Engineer: A phenylalanine on a strand of the target lies among several side chains of our starting nanobody. The target is a single-stranded DNA-binding protein from Sphingobacteriaceae.

Target sequence: MYSNTGLNKVILVGYITREPRLHTYKDNSQQLVFTITTNEIIRSNNGEIEHTENHHIKIDTNHSALKHITLKKGDMVYVQGKLQTTAHIDEQHIKRYKTEVVANAIEFFKSSLPESLVQDIPQ

Starting nanobody: QVQLVESGGGLVQAGGSLRLSCAASGRTDGIILMGWFRQAPGKEREFVAVVVLFFGMKDYAHSVKGRFTISRDNAKNTVYLQMNSLKPEDTAVYYCAVLQAGDDGKPGRYWGQGTQVTVSS

Co-folded model of the target and the binder:
Amino acid sequence: MYSNTGLNKVILVGYITREPRLHTYKDNSQQLVFTITTNEIIRSNNGEIEHTENHHIKIDTNHSALKHITLKKGDMVYVQGKLQTTAHIDEQHIKRYKTEVVANAIEFFKSSLPESLVQDIPQ
Amino acid sequence: QVQLVESGGGLVQAGGSLRLSCAASGRTDGIILMGWFRQAPGKEREFVAVVVLFFGMKDYAHSVKGRFTISRDNAKNTVYLQMNSLKPEDTAVYYCAVLQAGDDGKPGRYWGQGTQVTVSS
Repeated sequence: MYSNTGLNKVILVGYITREPRLHTYKDNSQQLVFTITTNEIIRSNNGEIEHTENHHIKIDTNHSALKHITLKKGDMVYVQGKLQTTAHIDEQHIKRYKTEVVANAIEFFKSSLPESLVQDIPQ
Repeated sequence: QVQLVESGGGLVQAGGSLRLSCAASGRTDGIILMGWFRQAPGKEREFVAVVVLFFGMKDYAHSVKGRFTISRDNAKNTVYLQMNSLKPEDTAVYYCAVLQAGDDGKPGRYWGQGTQVTVSS
């Protein structure tokens, strides 16, 4: 599973902005898929511009990085992994690319606020 | 291991100000973000503020927005929490926290021992 011909490492810190979901493949393997949104400020000649980027994350559900972790929309998390780009031909015969992060480490910094748990209200 | 030392807590009258400091020492490479949590007696620890060190992104709990400001001194691996317009409900032990990438690439979340802030009416 290792490649010695290059380095492919991604580190992300941001908020989960879409509810994590399970995806089951035909061989019965399962992945957890979710979106991390990052914000940054890009300085330009016209001042500062806020840039928001959505990152699609996937990780095998039995991966050790998920032990003792339950991910929810609204959590601030750290993710480490690698880029994976796949391609397919759409129904208009155009080659489309999908770039995802395959995670191998995940950690919370901030989980959902406790008062939302008392009221049973989603974050 | 990273070591976190909070300072600047104390007793202050409502409406007053305090500035908390958190200095990171020891193994400080790989720190991704630093922030503050607080815990009042009988309550769960709650998020207060965070700064992401590489990008400078900041976020605050709703209850402190406009009153508290997190800032960073890059040269000292130190973050500060400027707390203005303090209220009795801000009384808590304030904890510094970091998220740090490990040598093996696994992240770790680390806490200081806390500093007491007491706001009297």

Analyst: That is target Phe109, counting sequentially along each chain, with no antibody numbering. Binder Leu33, Phe37, Val50, Ala97 and Arg109 all touch it. Every structure and outcome we discuss is a computed prediction, not a measurement.

Engineer: The first trial puts tryptophan in place of Leu99, in the binder's CDR3. What happens?

Analyst: It scores far below the starting design. Leucine rests against target Tyr78 and Glu107, whereas the tryptophan variant cannot be placed reliably on the target. The double ring is probably too large for that space, so leucine stays.

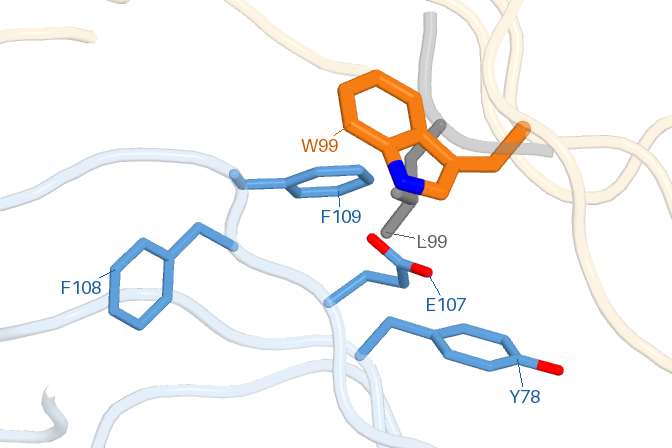
Tryptophan (new, orange) in place of Leu99 (old, gray), with target Tyr78, Glu107, Phe108 and Phe109 in blue. Only one of the repeated predictions is pictured each time, with dashes for its possible hydrogen bonds; the text counts only contacts that most of the models share.

Engineer: What about asparagine in place of Asp59, in CDR2?

Analyst: That is predicted to be severely damaging and is dropped. Aspartate hydrogen-bonds to target Tyr15 and forms a salt bridge with target Lys110; with asparagine, no dependable complex emerges. The two side chains are similar in size, which suggests that the negative charge matters.

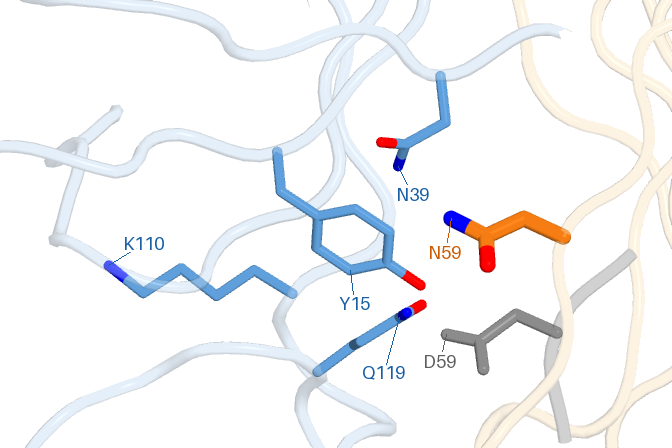
Asparagine in place of Asp59, with target Tyr15, Asn39, Lys110 and Gln119.

Engineer: And valine in place of Leu33, in CDR1?

Analyst: It scores above the start and becomes the working design. Valine keeps leucine's contacts with target Val13 and Phe109 but gives up Met76, while binder Phe55 now meets target Glu40. A shorter hydrophobic side chain may let the neighboring loops settle more comfortably.

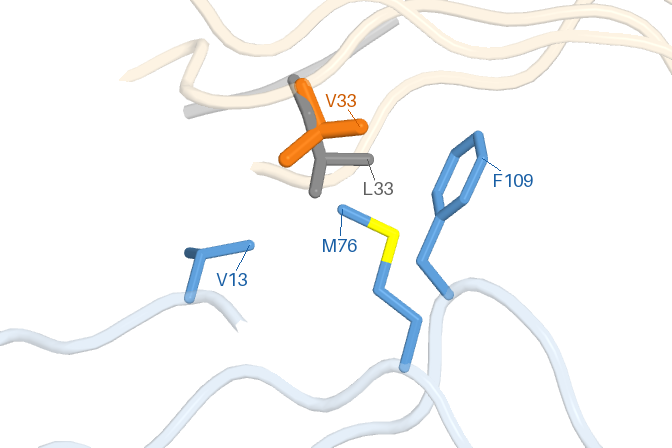
Valine in place of Leu33, with target Val13, Met76 and Phe109.

Engineer: Next come tyrosine in place of Val33 and, in CDR3, leucine in place of Val98.

Analyst: Together they are predicted to destabilize the complex greatly, so both valines stay. Val33 sits against target Val13 and Phe109, and Val98 only grazes Phe109. The variant has no trustworthy placement. Crowding by tyrosine is plausible, but the two mutations cannot be judged separately.

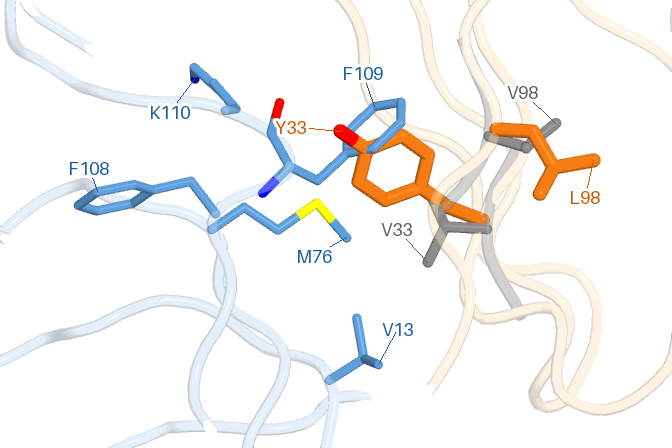
Tyrosine in place of Val33 and leucine in place of Val98, overlaid on the earlier pose with target Val13, Met76 and Phe109.

Engineer: How does glycine in place of Lys106, in CDR3, fare?

Analyst: It is predicted to be tolerated, with essentially no change. Neither residue holds a consistent contact with the target, which may explain why removing the side chain matters so little. The working design keeps lysine.

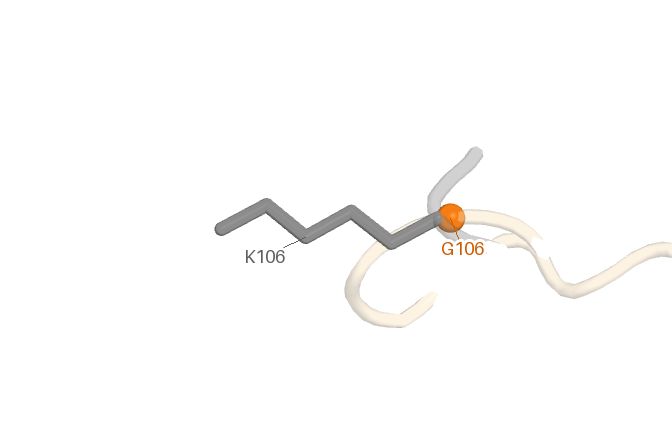
Glycine in place of Lys106, with no target residue near enough to draw.

Engineer: Suppose CDR3 takes glycine in place of Asp103 and alanine in place of Pro107.

Analyst: The pair is predicted to be advantageous, and both are carried forward. Position 103 has no lasting target contact before or after. Alanine retains proline's contacts with target Tyr78 and Glu107, though not Ala105. The backbone of binder Gly105 gains a hydrogen bond to target Tyr78, binder Asp59 gains packing against target Tyr15, and binder Phe55 eases off target Glu40. Both mutations loosen backbone constraints and may let the loop reshape, but neither can be credited alone.

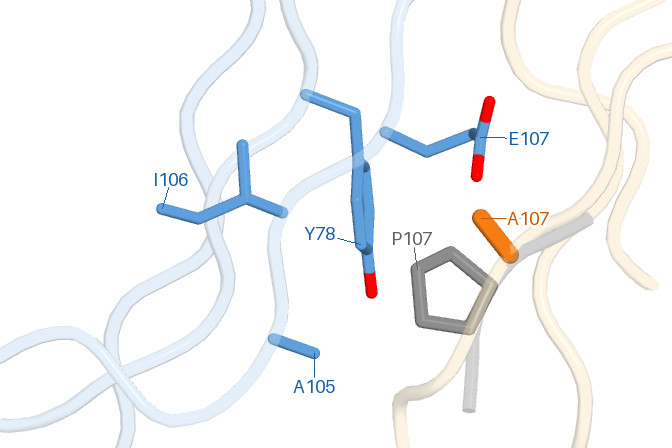
Alanine in place of Pro107, with target Tyr78, Ala105, Ile106 and Glu107.

Engineer: What does alanine in place of Val98 do by itself?

Analyst: It scores below the working design, so valine remains. Either residue only brushes target Phe109, although binder Glu44 loses its contact with target Pro114. The local contacts do not explain the drop; valine may help support the base of CDR3.

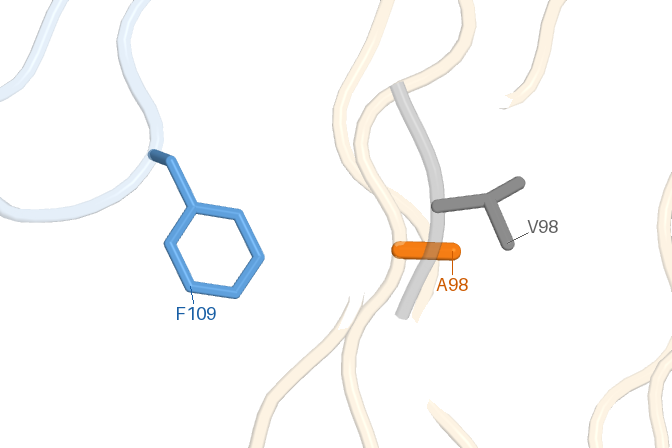
Alanine in place of Val98, with target Phe109.

Engineer: Now take tyrosine in place of Gly35, in CDR1, with threonine in place of Gly105, in CDR3.

Analyst: This combination is predicted to be highly damaging and is set aside. Gly35 lies just within reach of target Phe109, and Gly105 makes the backbone bond to target Tyr78. After the mutations, no convincing binding arrangement appears. Tyrosine may lack room, or threonine may restrict the loop's turn.

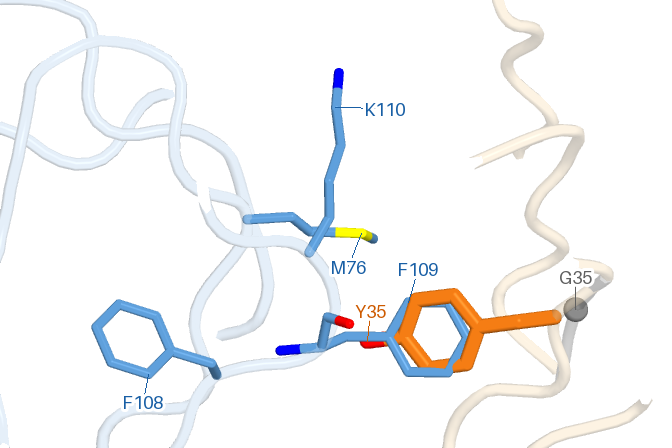
Tyrosine in place of Gly35, overlaid on the earlier pose with target Met76, Phe108, Phe109 and Lys110.

Engineer: And leucine in place of Phe55, in CDR2, with glutamine in place of Gly105?

Analyst: They are predicted to destabilize the complex, and neither is kept. Leucine rests on target Glu40, which phenylalanine only skimmed, but position 105 loses its bond to target Tyr78. Binder Leu99 also loses target Glu107 and Phe109, while binder Gln1 and Ile32 gain target Gln123 and Val13, respectively. The CDR3 losses may outweigh those gains.

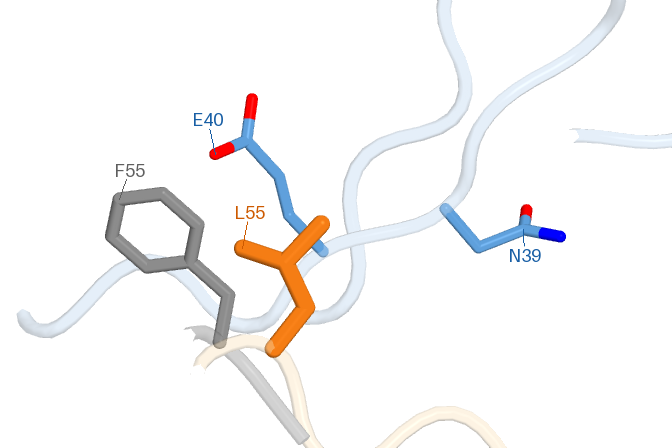
Leucine in place of Phe55, with target Asn39 and Glu40.

Engineer: What follows from lysine in place of Gly108, in CDR3?

Analyst: This mutation is predicted to stabilize the complex and joins the working design. Glycine had only a glancing contact with target Glu107. Lysine lies against target Ile121 and hydrogen-bonds to the backbone of Pro122. Elsewhere, binder Val52 gains target Val13, and binder Ala107 loses target Glu107. A long side chain with a hydrogen-bond donor at its tip seems suited to the target's C-terminal tail.

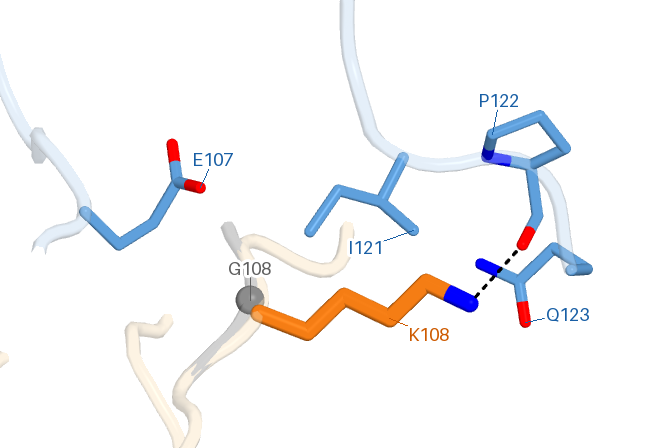
Lysine in place of Gly108, with target Glu107, Ile121, Pro122 and Gln123.

Engineer: Consider threonine in place of Val33 together with threonine in place of Gly105.

Analyst: That variant scores far below the working design and is discarded. Val33 touches target Val13 and Phe109, and Gly105 bonds to target Tyr78, but the double mutant finds no reliable position. Threonine resembles valine in shape yet brings a hydroxyl to a hydrophobic patch. That could be costly, as could replacing the glycine.

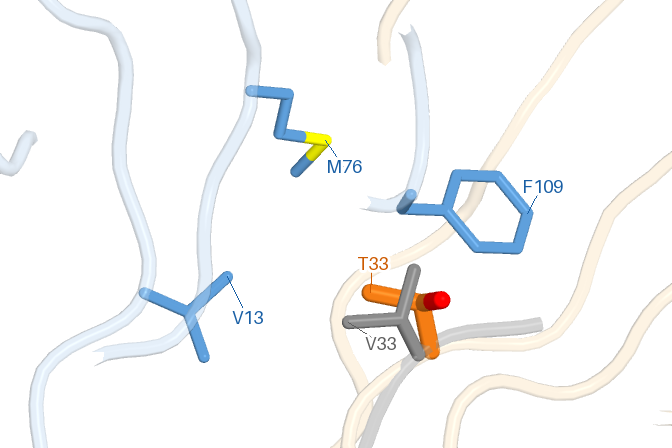
Threonine in place of Val33, overlaid on the earlier pose with target Val13, Met76 and Phe109.

Engineer: How about alanine in place of Lys106?

Analyst: It scores about level with the working design, which stays unchanged. Lysine now grazes target Tyr78 and Ala105, and alanine grazes only Ala105. Such light contacts appear to contribute little.

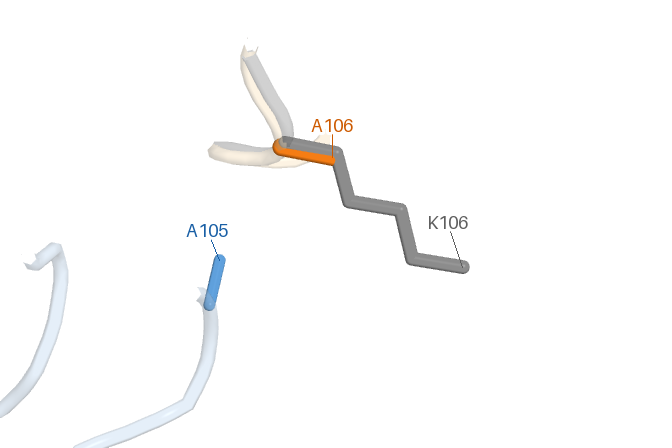
Alanine in place of Lys106, with target Ala105.

Engineer: Another CDR3 trial combines tryptophan in place of Val98 with glutamine in place of Arg109.

Analyst: It is predicted to be very damaging and is not adopted. Glutamine preserves arginine's packing against target Phe109 and the hydrogen bond to its backbone, but loses the salt bridges to target Glu115 and Asp120. Tryptophan, like valine, hardly reaches Phe109. Binder Glu44 loses its hydrogen bonds to target Ser116, and binder Leu99 loses target Glu107, though binder Phe37 and Ala107 gain target Lys110 and Glu107, respectively. The missing charge is a likely cause, but tryptophan's bulk could contribute.

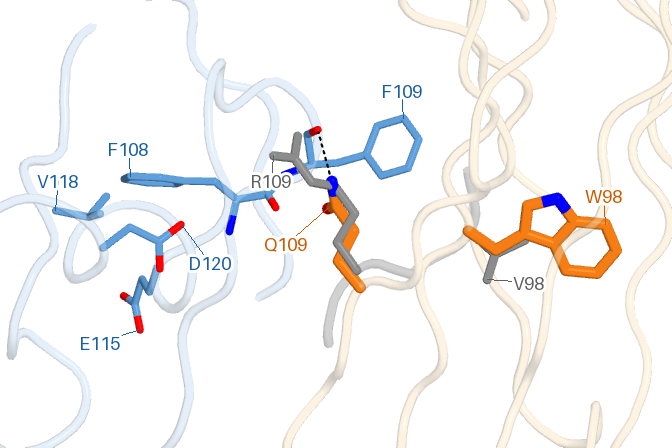
Glutamine in place of Arg109 and tryptophan in place of Val98, with target Phe109, Glu115 and Asp120.

Engineer: What does glycine in place of Lys106 do in the current working design?

Analyst: Again it is predicted to be tolerated, with no appreciable change, and lysine stays. Both residues make only faint contact with target Tyr78 and Ala105, so this side chain looks dispensable.

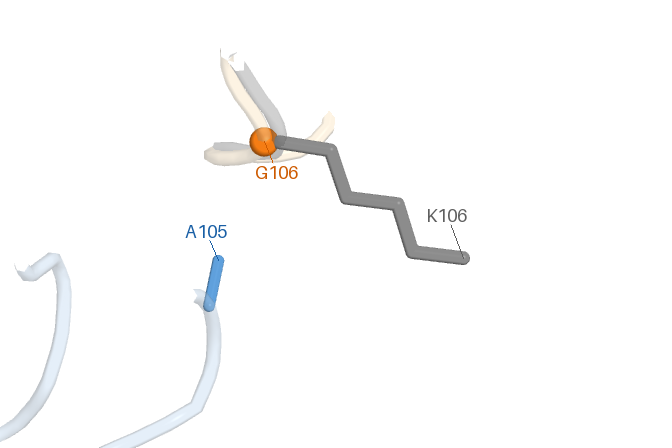
Glycine in place of Lys106, with target Ala105.

Engineer: And alanine in place of Asp59 with isoleucine in place of Leu99?

Analyst: The pair scores far below the working design and is rejected. Asp59 hydrogen-bonds to target Tyr15, and Leu99 fits against target Tyr78, Glu107 and Phe109; the variant yields no credible complex. Alanine cannot make that side-chain bond, and isoleucine branches closer to the backbone, so either could be responsible.

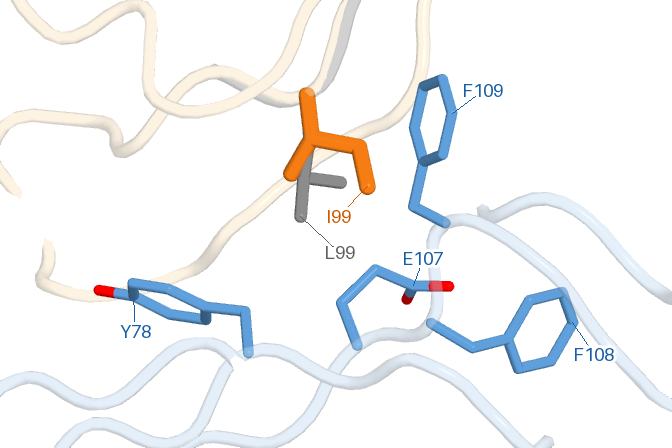
Isoleucine in place of Leu99, overlaid on the earlier pose with target Tyr78, Glu107, Phe108 and Phe109.

Engineer: Where does that leave the nanobody?

Analyst: The best design overall has valine in place of Leu33, glycine in place of Asp103, alanine in place of Pro107 and lysine in place of Gly108. It scores far above the start, and its interface is predicted with confidence.

Final sequence: QVQLVESGGGLVQAGGSLRLSCAASGRTDGIIVMGWFRQAPGKEREFVAVVVLFFGMKDYAHSVKGRFTISRDNAKNTVYLQMNSLKPEDTAVYYCAVLQAGGDGKAKRYWGQGTQVTVSS

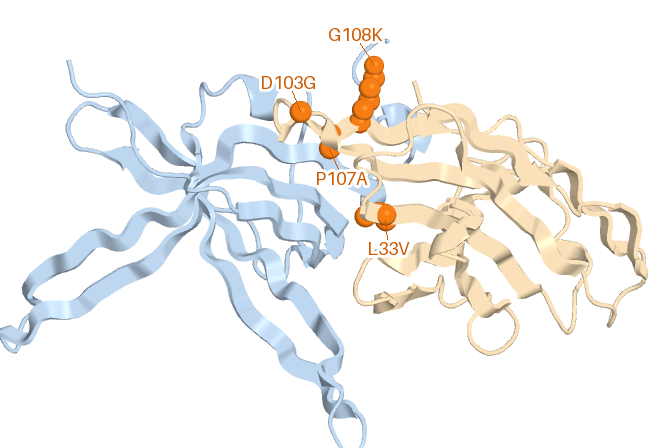
The whole final complex, with the target pale blue, the binder pale orange and the side chains that differ from the start as orange spheres.

Engineer: So what does this target want from a binder?

Analyst: The predictions favor hydrophobic cover around target Phe109, supplied by binder Val33, Phe37, Val50, Ala97 and Leu99. They prefer valine to leucine at 33 and valine to alanine at 98. Beside target Tyr78, they favor a CDR3 combining Gly103 and Ala107, with Gly105 offering its backbone. Around that core they favor aspartate at 59 for target Tyr15, lysine at 108 for target Ile121 and Pro122, and probably arginine at 109 for target Glu115 and Asp120. Binder position 106 accepts lysine, alanine or glycine.

They argue against tryptophan at binder position 99 and against neutralizing Asp59. Tyrosine or threonine at 33, tyrosine at 35, larger residues at 98, glutamine at 109 and replacements for Gly105 also look risky, though that evidence comes only from paired mutations.